User: A glutamate on a helix of my target, L-rhamnose mutarotase from Actinomycetota, forms the only salt bridge to my starting nanobody. What surrounds it?

Target: MGRPLPRRYLTASQTGGTPVMERACFTFEIYPGKEAEYQRRHDEIWPEMVEALKASGFSNYTLFRRGTTIHAYVECHPDRDTAFAAMGATEVNRRWSAWFEDVIVRLTDEDGNPFWADEVWHLQ

Starting nanobody: QVQLVESGGGMVQPGGSLRLSCAASGFTVANSAIHWVRRAPGKGPEWVSTINGLFFGKSYADSVEGRFTISRDNAKNTLYLQMNSLKPEDTALYYCAKQSALGSDDYSIYWGQGTQVTVSS

Computed backbone of the complex, before any changes:
């Protein structure tokens, strides 16, 4: 008794296809009283940082703040883990990370993973 | 005052494993981007791994990806580097390092004395 895959119902993951873009969302906290400074440092983002973000595969990178909580949305090419790994390996991100130590409370969990949110719906 | 003290180095055969430790004081490892850097004999510093960087939690140089794992113990304020499948080219003095947050174009690096890792048959 074999169990072949149904021919009528295949998805990219079942066929082994690779996503060409993945939407990602994560959240983190900034220190109370650092709300304006957080915005100002992004308004004055380093040109080298912008280039690294683009080269790593990021687009439509948007930061939302409510109180001290930041919600980050970004589109990643070819996928989230590839883009984030590429960005993390850059020298400019090491300097940028140090730059934000007095503003960002904690970016990741104990295992070093961003606090990812699941995508639950998308309007095309 | 920021201090970093590395330990756990030693001599191992190729294919072996070691776990390096970095005891930190003067700052909290949970909230800081901290790096492992190595210096092989006669060579300049080579970045190995970072924890708590923006955009991720953990990053690795291509030469160590899949073999090394960075981690931390926040209660002990200590950073670790688990090194598996060691090769002779991993022989180096290993440092943990922290960059100060001085601004966009100017920064200082704090590091300890280093711990020696020697991989040889």
């Amino acid at each position: 008794m074999g169990r072949p895959l149904p021919r009528r119902y295949l998805t990219a993951s079942q066929t082994g296809g690779t996503p060409v873009m993945e939407r990602a969302c994560f959240t983190f906290e900034i220190y109370p009283g650092k709300e304006a400074e957080y915005q100002r440092r992004h308004d004055e983002i380093w040109p080298e940082m912008v280039e690294a973000l683009k080269a790593s595969g990021f687009s439509n990178y948007t930061l939302f703040r409510r109180g001290t909580t930041i919600h980050a949305y970004v589109e990643c090419h070819p996928d989230r883990d590839t883009a984030f790994a590429a960005m993390g390996a850059t020298e400019v991100n090491r300097r940028w990370s140090a730059w934000f130590e007095d503003v960002i409370v904690r970016l990741t969990d104990e295992d070093g993973n961003p606090f990812w949110a699941d995508e639950v719906w998308h309007l095309q | 005052q920021v201090q970093l003290v590395e330990s756990g180095g030693g001599m191992v055969q190729p294919g072996g494993s070691l776990r390096l430790s970095c005891a930190a004081s003067g700052f909290t490892v949970a909230n800081s981007a901290i790096h492992w850097v190595r210096r092989a004999p006669g060579k300049g510093p080579e970045w190995v791994s970072t924890i708590n960087g923006l955009f991720f939690g953990k990053s690795y140089a291509d030469s160590v990806e899949g073999r090394f794992t960075i981690s931390r113990d926040n209660a002990k304020n200590t950073l670790y580097l688990q090194m598996n499948s060691l090769k002779p080219e991993d022989t180096a003095l290993y440092y943990c390092a922290k960059q100060s947050a001085l601004g966009s174009d100017d920064y200082s690096i704090y590091w300890g004395q280093g711990t020696q890792v020697t991989v040889s048959s």

Reply: Every structure and binding outcome here is computed by a prediction model, not measured. Numbering runs sequentially along each chain. That glutamate, target E101, pairs with binder K98. The binder's CDR2 supplies hydrophobic packing: L54 lies against target W96, F100 and L107, and F55 occupies a pocket including target M49, F58, Y61 and F84.

User: Would the K58G, Y107R variant outcompete the starting design?

Reply: No, it is predicted to lose heavily. Binder K58 hydrogen-bonds to the backbone of target D111, and binder Y107 rests on target R95. The variant has no reliable pose. An arginine facing R95 might be repelled, but either mutation could be responsible.

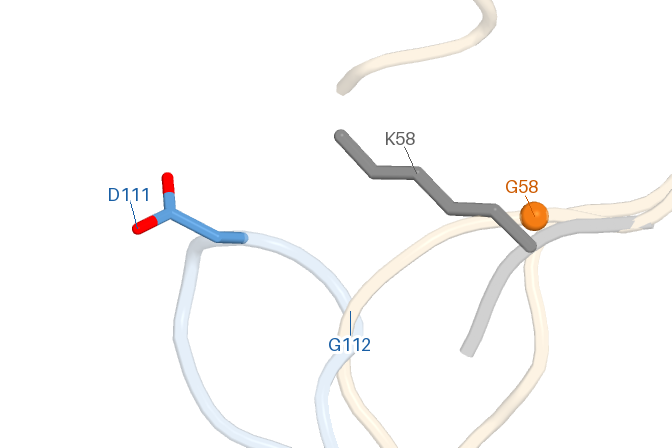
K58G is laid onto the earlier pose beside target D111 and G112, with the old side chain gray, the new orange and target residues blue. In every panel, a dashed line is a polar contact in that particular model; the discussion ignores those that don't recur across predictions.

User: Gain, loss or no change from G57P with G103S?

Reply: A predicted loss. Binder G57 shares a backbone hydrogen bond with target G112, while G103 in CDR3 grazes target W99. Proline could constrain CDR2, but the variant cannot be placed confidently enough to tell.

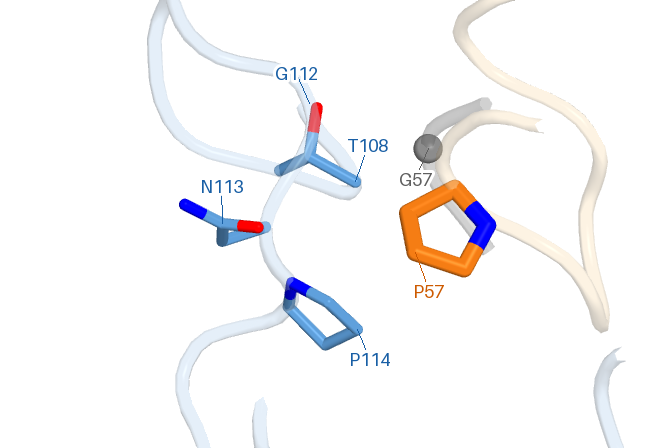
G57P is shown with target T108, G112, N113 and P114.

User: How's binding affected by F55W with K58Y?

Reply: Very negatively, in the prediction. Tryptophan may be too bulky for the pocket around binder F55, and tyrosine replaces the lysine that bonds to target D111. No dependable pose emerges to support either explanation.

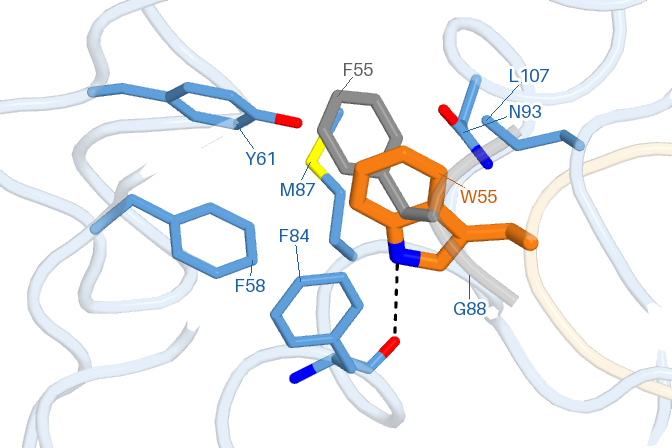
F55W is shown among target F58, Y61, F84 and M87.

User: What's the verdict on S32Y with S59A?

Reply: Unfavourable, with weaker predicted binding. Binder S32 only brushes target E101, whereas binder S59 hydrogen-bonds to the backbone of target G88. Alanine lacks the hydroxyl for that bond, though the variant's uncertain placement leaves the cause open.

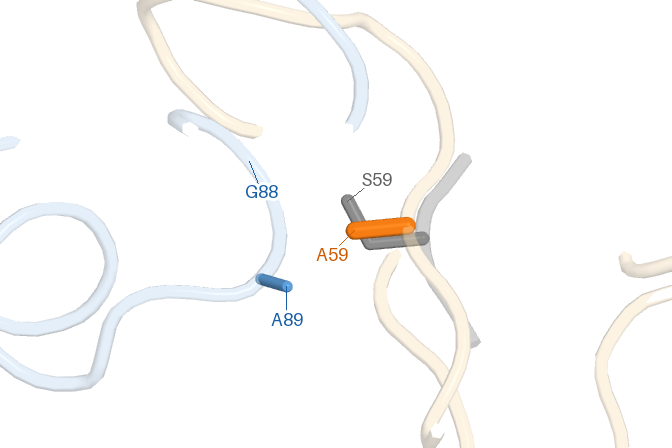
S59A is shown beside target G88 and A89.

User: Would the N52T, F56W variant outcompete the starting design?

Reply: Yes, by a wide predicted margin, and it becomes the working design. In CDR2, N52 hardly reaches target T108, whereas T52 hydrogen-bonds to target N93 and packs against R94. Binder F56 rests on target F84 and A85; W56 spreads across F26, F84, L107, T108, P114 and W116, and bonds to the L107 backbone. The larger ring and its NH plausibly suit this mostly hydrophobic patch, though neither mutation can be credited alone.

The pose also shifts. Binder N31 and S32 gain hydrogen bonds to target V105 and E101, while binder G57 and S59 lose theirs to target G112 and G88.

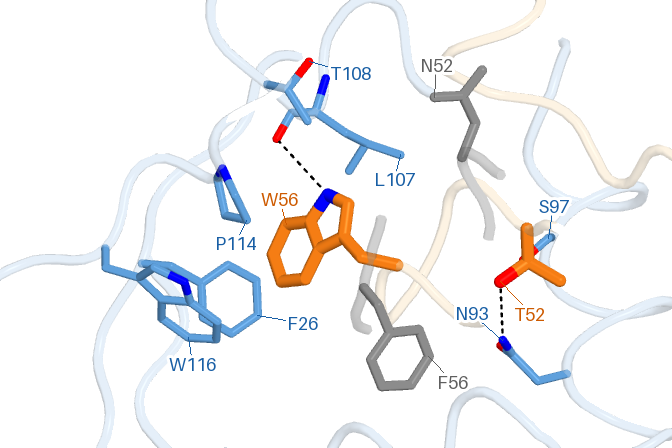
F56W and N52T are shown with target F26, N93, L107, P114 and W116.

User: Gain, loss or no change from T28R with S32K?

Reply: A large predicted loss. In CDR1, T28 skims target E101, and R28 finds no lasting partner. Binder K32 lies against E101 without the serine's hydrogen bond, and binder L54 loses target F100 and I104. Nearby positive charge seems a poor substitute for a well-placed hydroxyl.

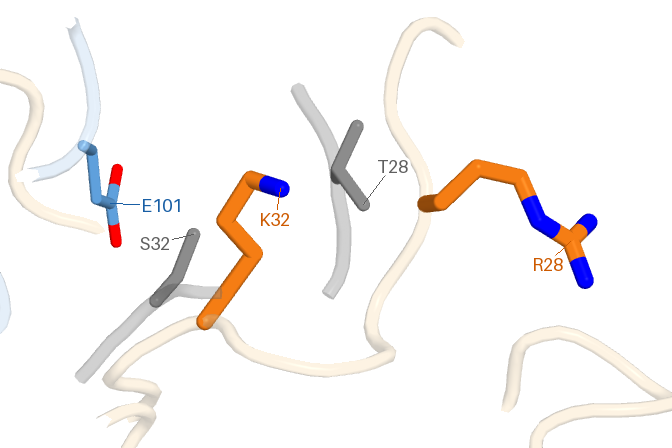
S32K and T28R are shown with target E101.

User: How's binding affected by T52D with S100Q?

Reply: It is predicted to suffer badly. Binder D52 keeps threonine's contacts with target N93 and R94, and binder position 100 stays marginal. CDR3 gains polar contacts, but binder L54 loses target F100 and I104, and binder F55 loses target M49. Partly burying a charge may be costly, even beside an arginine.

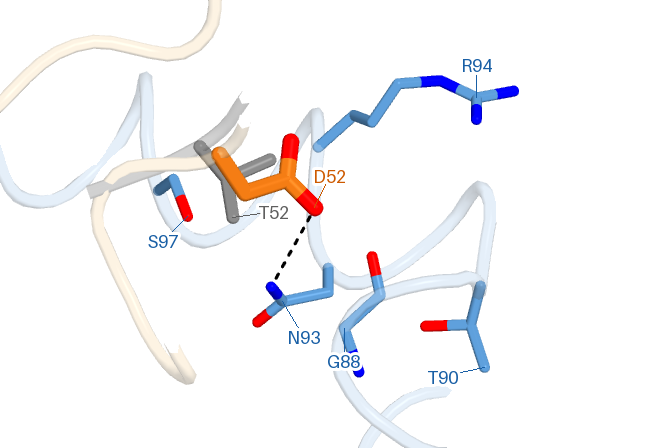
T52D is shown with target N93, R94 and S97.

User: What's the verdict on L54I with Q99E?

Reply: Unfavourable: modelled binding weakens. Binder I54 keeps leucine's backbone hydrogen bonds to target N93 and S97 but loses L107, and binder W47 and S59 let go of target R94. Binder position 99 makes only glancing contact either way, although a glutamate there might be repelled by target E101.

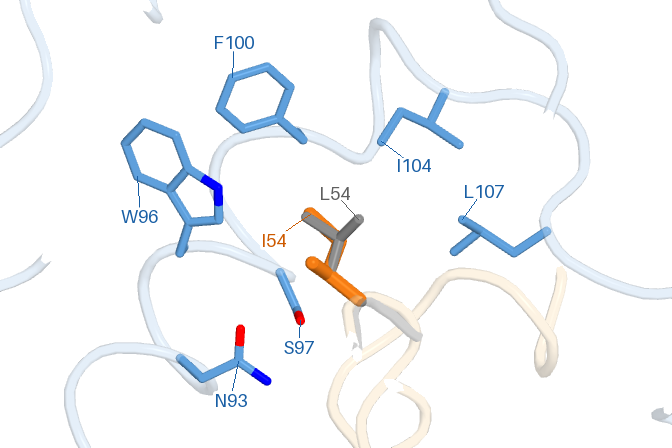
L54I is shown with target W96, F100, I104 and L107.

User: Would the N31L, G53Y variant outcompete the working design?

Reply: No, it is expected to lose. Binder N31 hydrogen-bonds to the backbone of target I104 and V105; leucine merely leans on V105. Binder Y53 bonds to the backbone of target S97, F100 and E101, where glycine offers little, but binder S32 and L54 lose their bonds to E101 and S97. The new contacts apparently don't repay the lost ones.

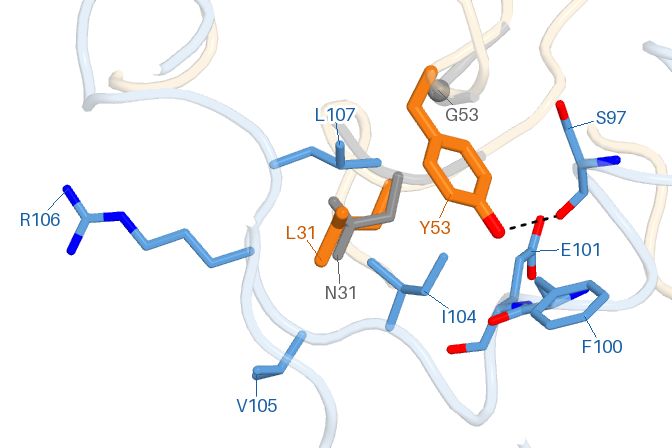
G53Y and N31L are shown with target S97, F100, E101, I104 and V105.

User: Gain, loss or no change from N31R with S59T?

Reply: A steep computed loss. Binder N31 holds the target backbone, and binder S59 touches target A89 and hydrogen-bonds to R94. Larger side chains may not fit these polar contacts, but without a trustworthy pose that remains a guess.

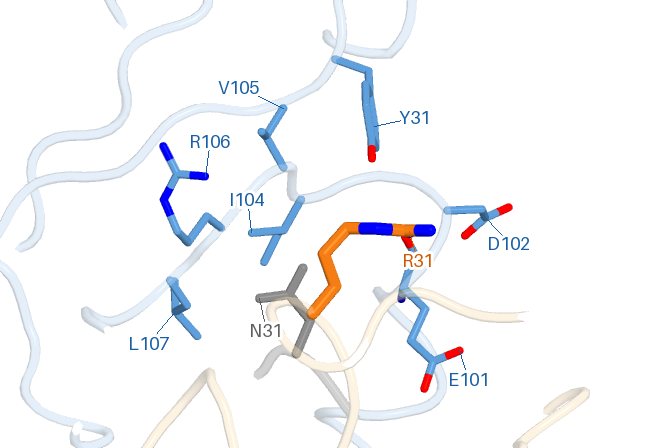
N31R is shown with target E101, D102, I104 and V105.

User: How's binding affected by S32H with G57N?

Reply: Negatively, and predicted to fall a long way. Histidine replaces the binder serine that bonds to target E101, and asparagine adds a side chain where binder G57 just meets target G88. Crowding is possible at either spot, but the variant's pose is unresolved.

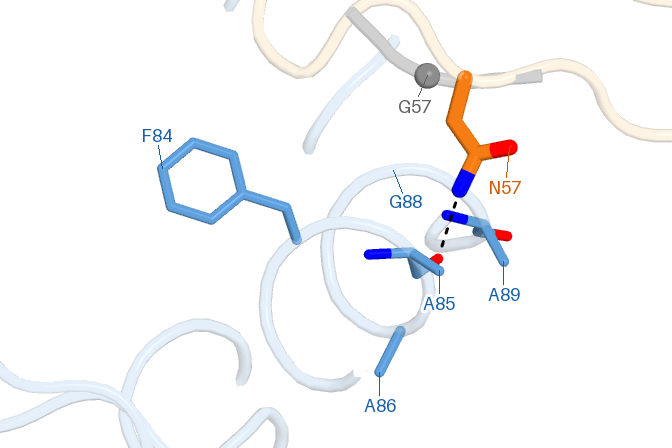
G57N is shown with target F84, A85, G88 and A89.

User: What's the verdict on L54I with W56N?

Reply: Strongly unfavourable, with much weaker predicted binding. Binder I54 retains all of leucine's partners. Binder N56, however, trades tryptophan's whole patch for a hydrogen bond to the backbone of target G112, and binder F55 loses target M49 and N93. Removing the large ring is the likelier cause.

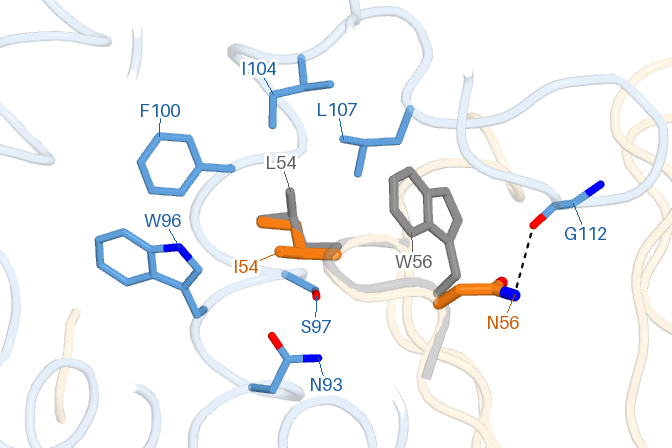
L54I and W56N are shown with target W96, F100, L107 and G112.

User: Would the Q99Y, S100Y variant outcompete the working design?

Reply: No, the prediction has it losing. Both CDR3 positions only skirt the target around E101, before and after. Binder A33 swaps target R94 for A98 and E101, and binder G53 gains a backbone bond to target S97. These contacts don't explain the decline.

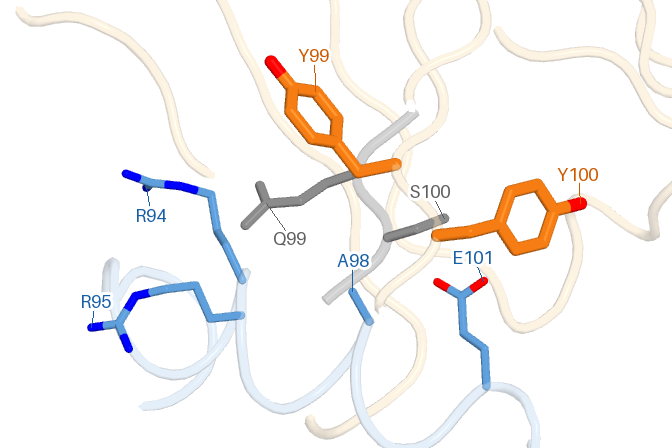
Q99Y and S100Y are shown with target R94, R95, A98 and E101.

User: Gain, loss or no change from A33V with K58T?

Reply: A predicted gain, so both mutations join the working design. In CDR1, A33 touches only target R94, while V33 also reaches S97 and A98. Binder position 58 scarcely meets target G88 and A89 as either residue. Valine filling space against the helix is the likelier explanation, though it isn't tested alone.

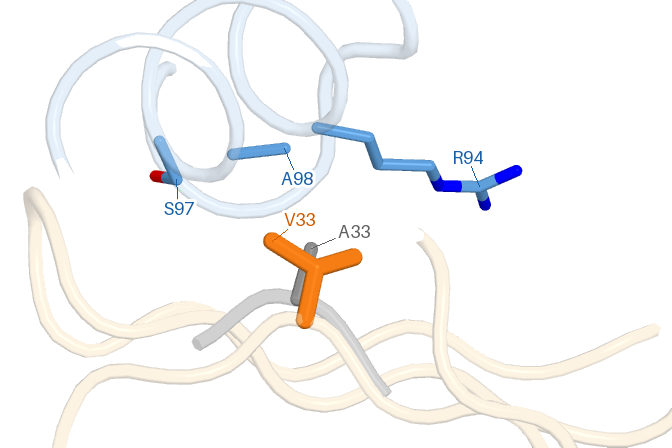
A33V is shown with target R94, S97 and A98.

User: How's binding affected by L54I with S104P?

Reply: It isn't, really, as modelled, and the working design stays. Binder P104 rests on target W99 just as serine does. Binder I54 loses target L107, and binder F55 loses target M49 and N93, so those losses appear tolerable or offset here.

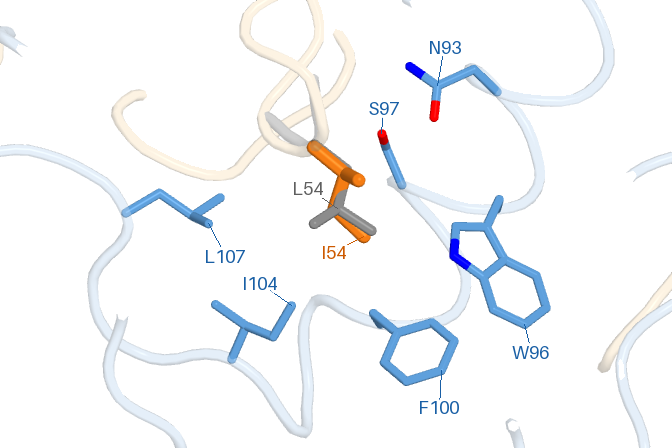
L54I is shown with target N93, W96, S97, F100, I104 and L107.

User: Which design comes out best overall?

Reply: The one carrying A33V, N52T, F56W and K58T. It is predicted to bind far better than the start, with a confidently modelled interface.

Final nanobody: QVQLVESGGGMVQPGGSLRLSCAASGFTVANSVIHWVRRAPGKGPEWVSTITGLFWGTSYADSVEGRFTISRDNAKNTLYLQMNSLKPEDTALYYCAKQSALGSDDYSIYWGQGTQVTVSS

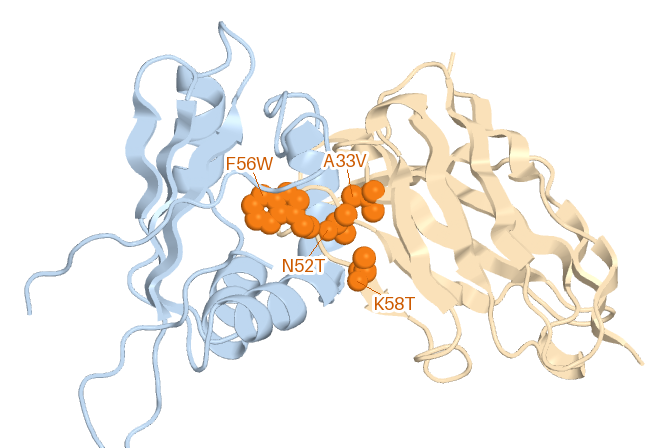
The final complex is shown with the target pale blue, the binder pale orange and the side chains from A33V, N52T, F56W and K58T as orange spheres.

User: What does this target want from a binder?

Reply: The predictions favour a hydrophobic CDR2 core: an aliphatic residue at 54 against target W96 and F100, phenylalanine at 55 in the pocket by target F58 and Y61, and tryptophan at 56 across target F26, L107 and W116.

Around that core, they favour compact side chains. Binder V33 and T52 fit against the helix bearing target R94, while binder N31, S32 and S59 hydrogen-bond to the target's I104 and V105 backbone, E101 and R94 respectively. Binder K98 keeps its salt bridge to E101, though no variant tests it.

They disfavour a small polar residue at binder position 56, added bulk at 31, 32, 53 or 55, acids at 52 or 99, tyrosines at 99 and 100, and proline or asparagine at 57. Because the mutations come in pairs, each of those warnings is an inference.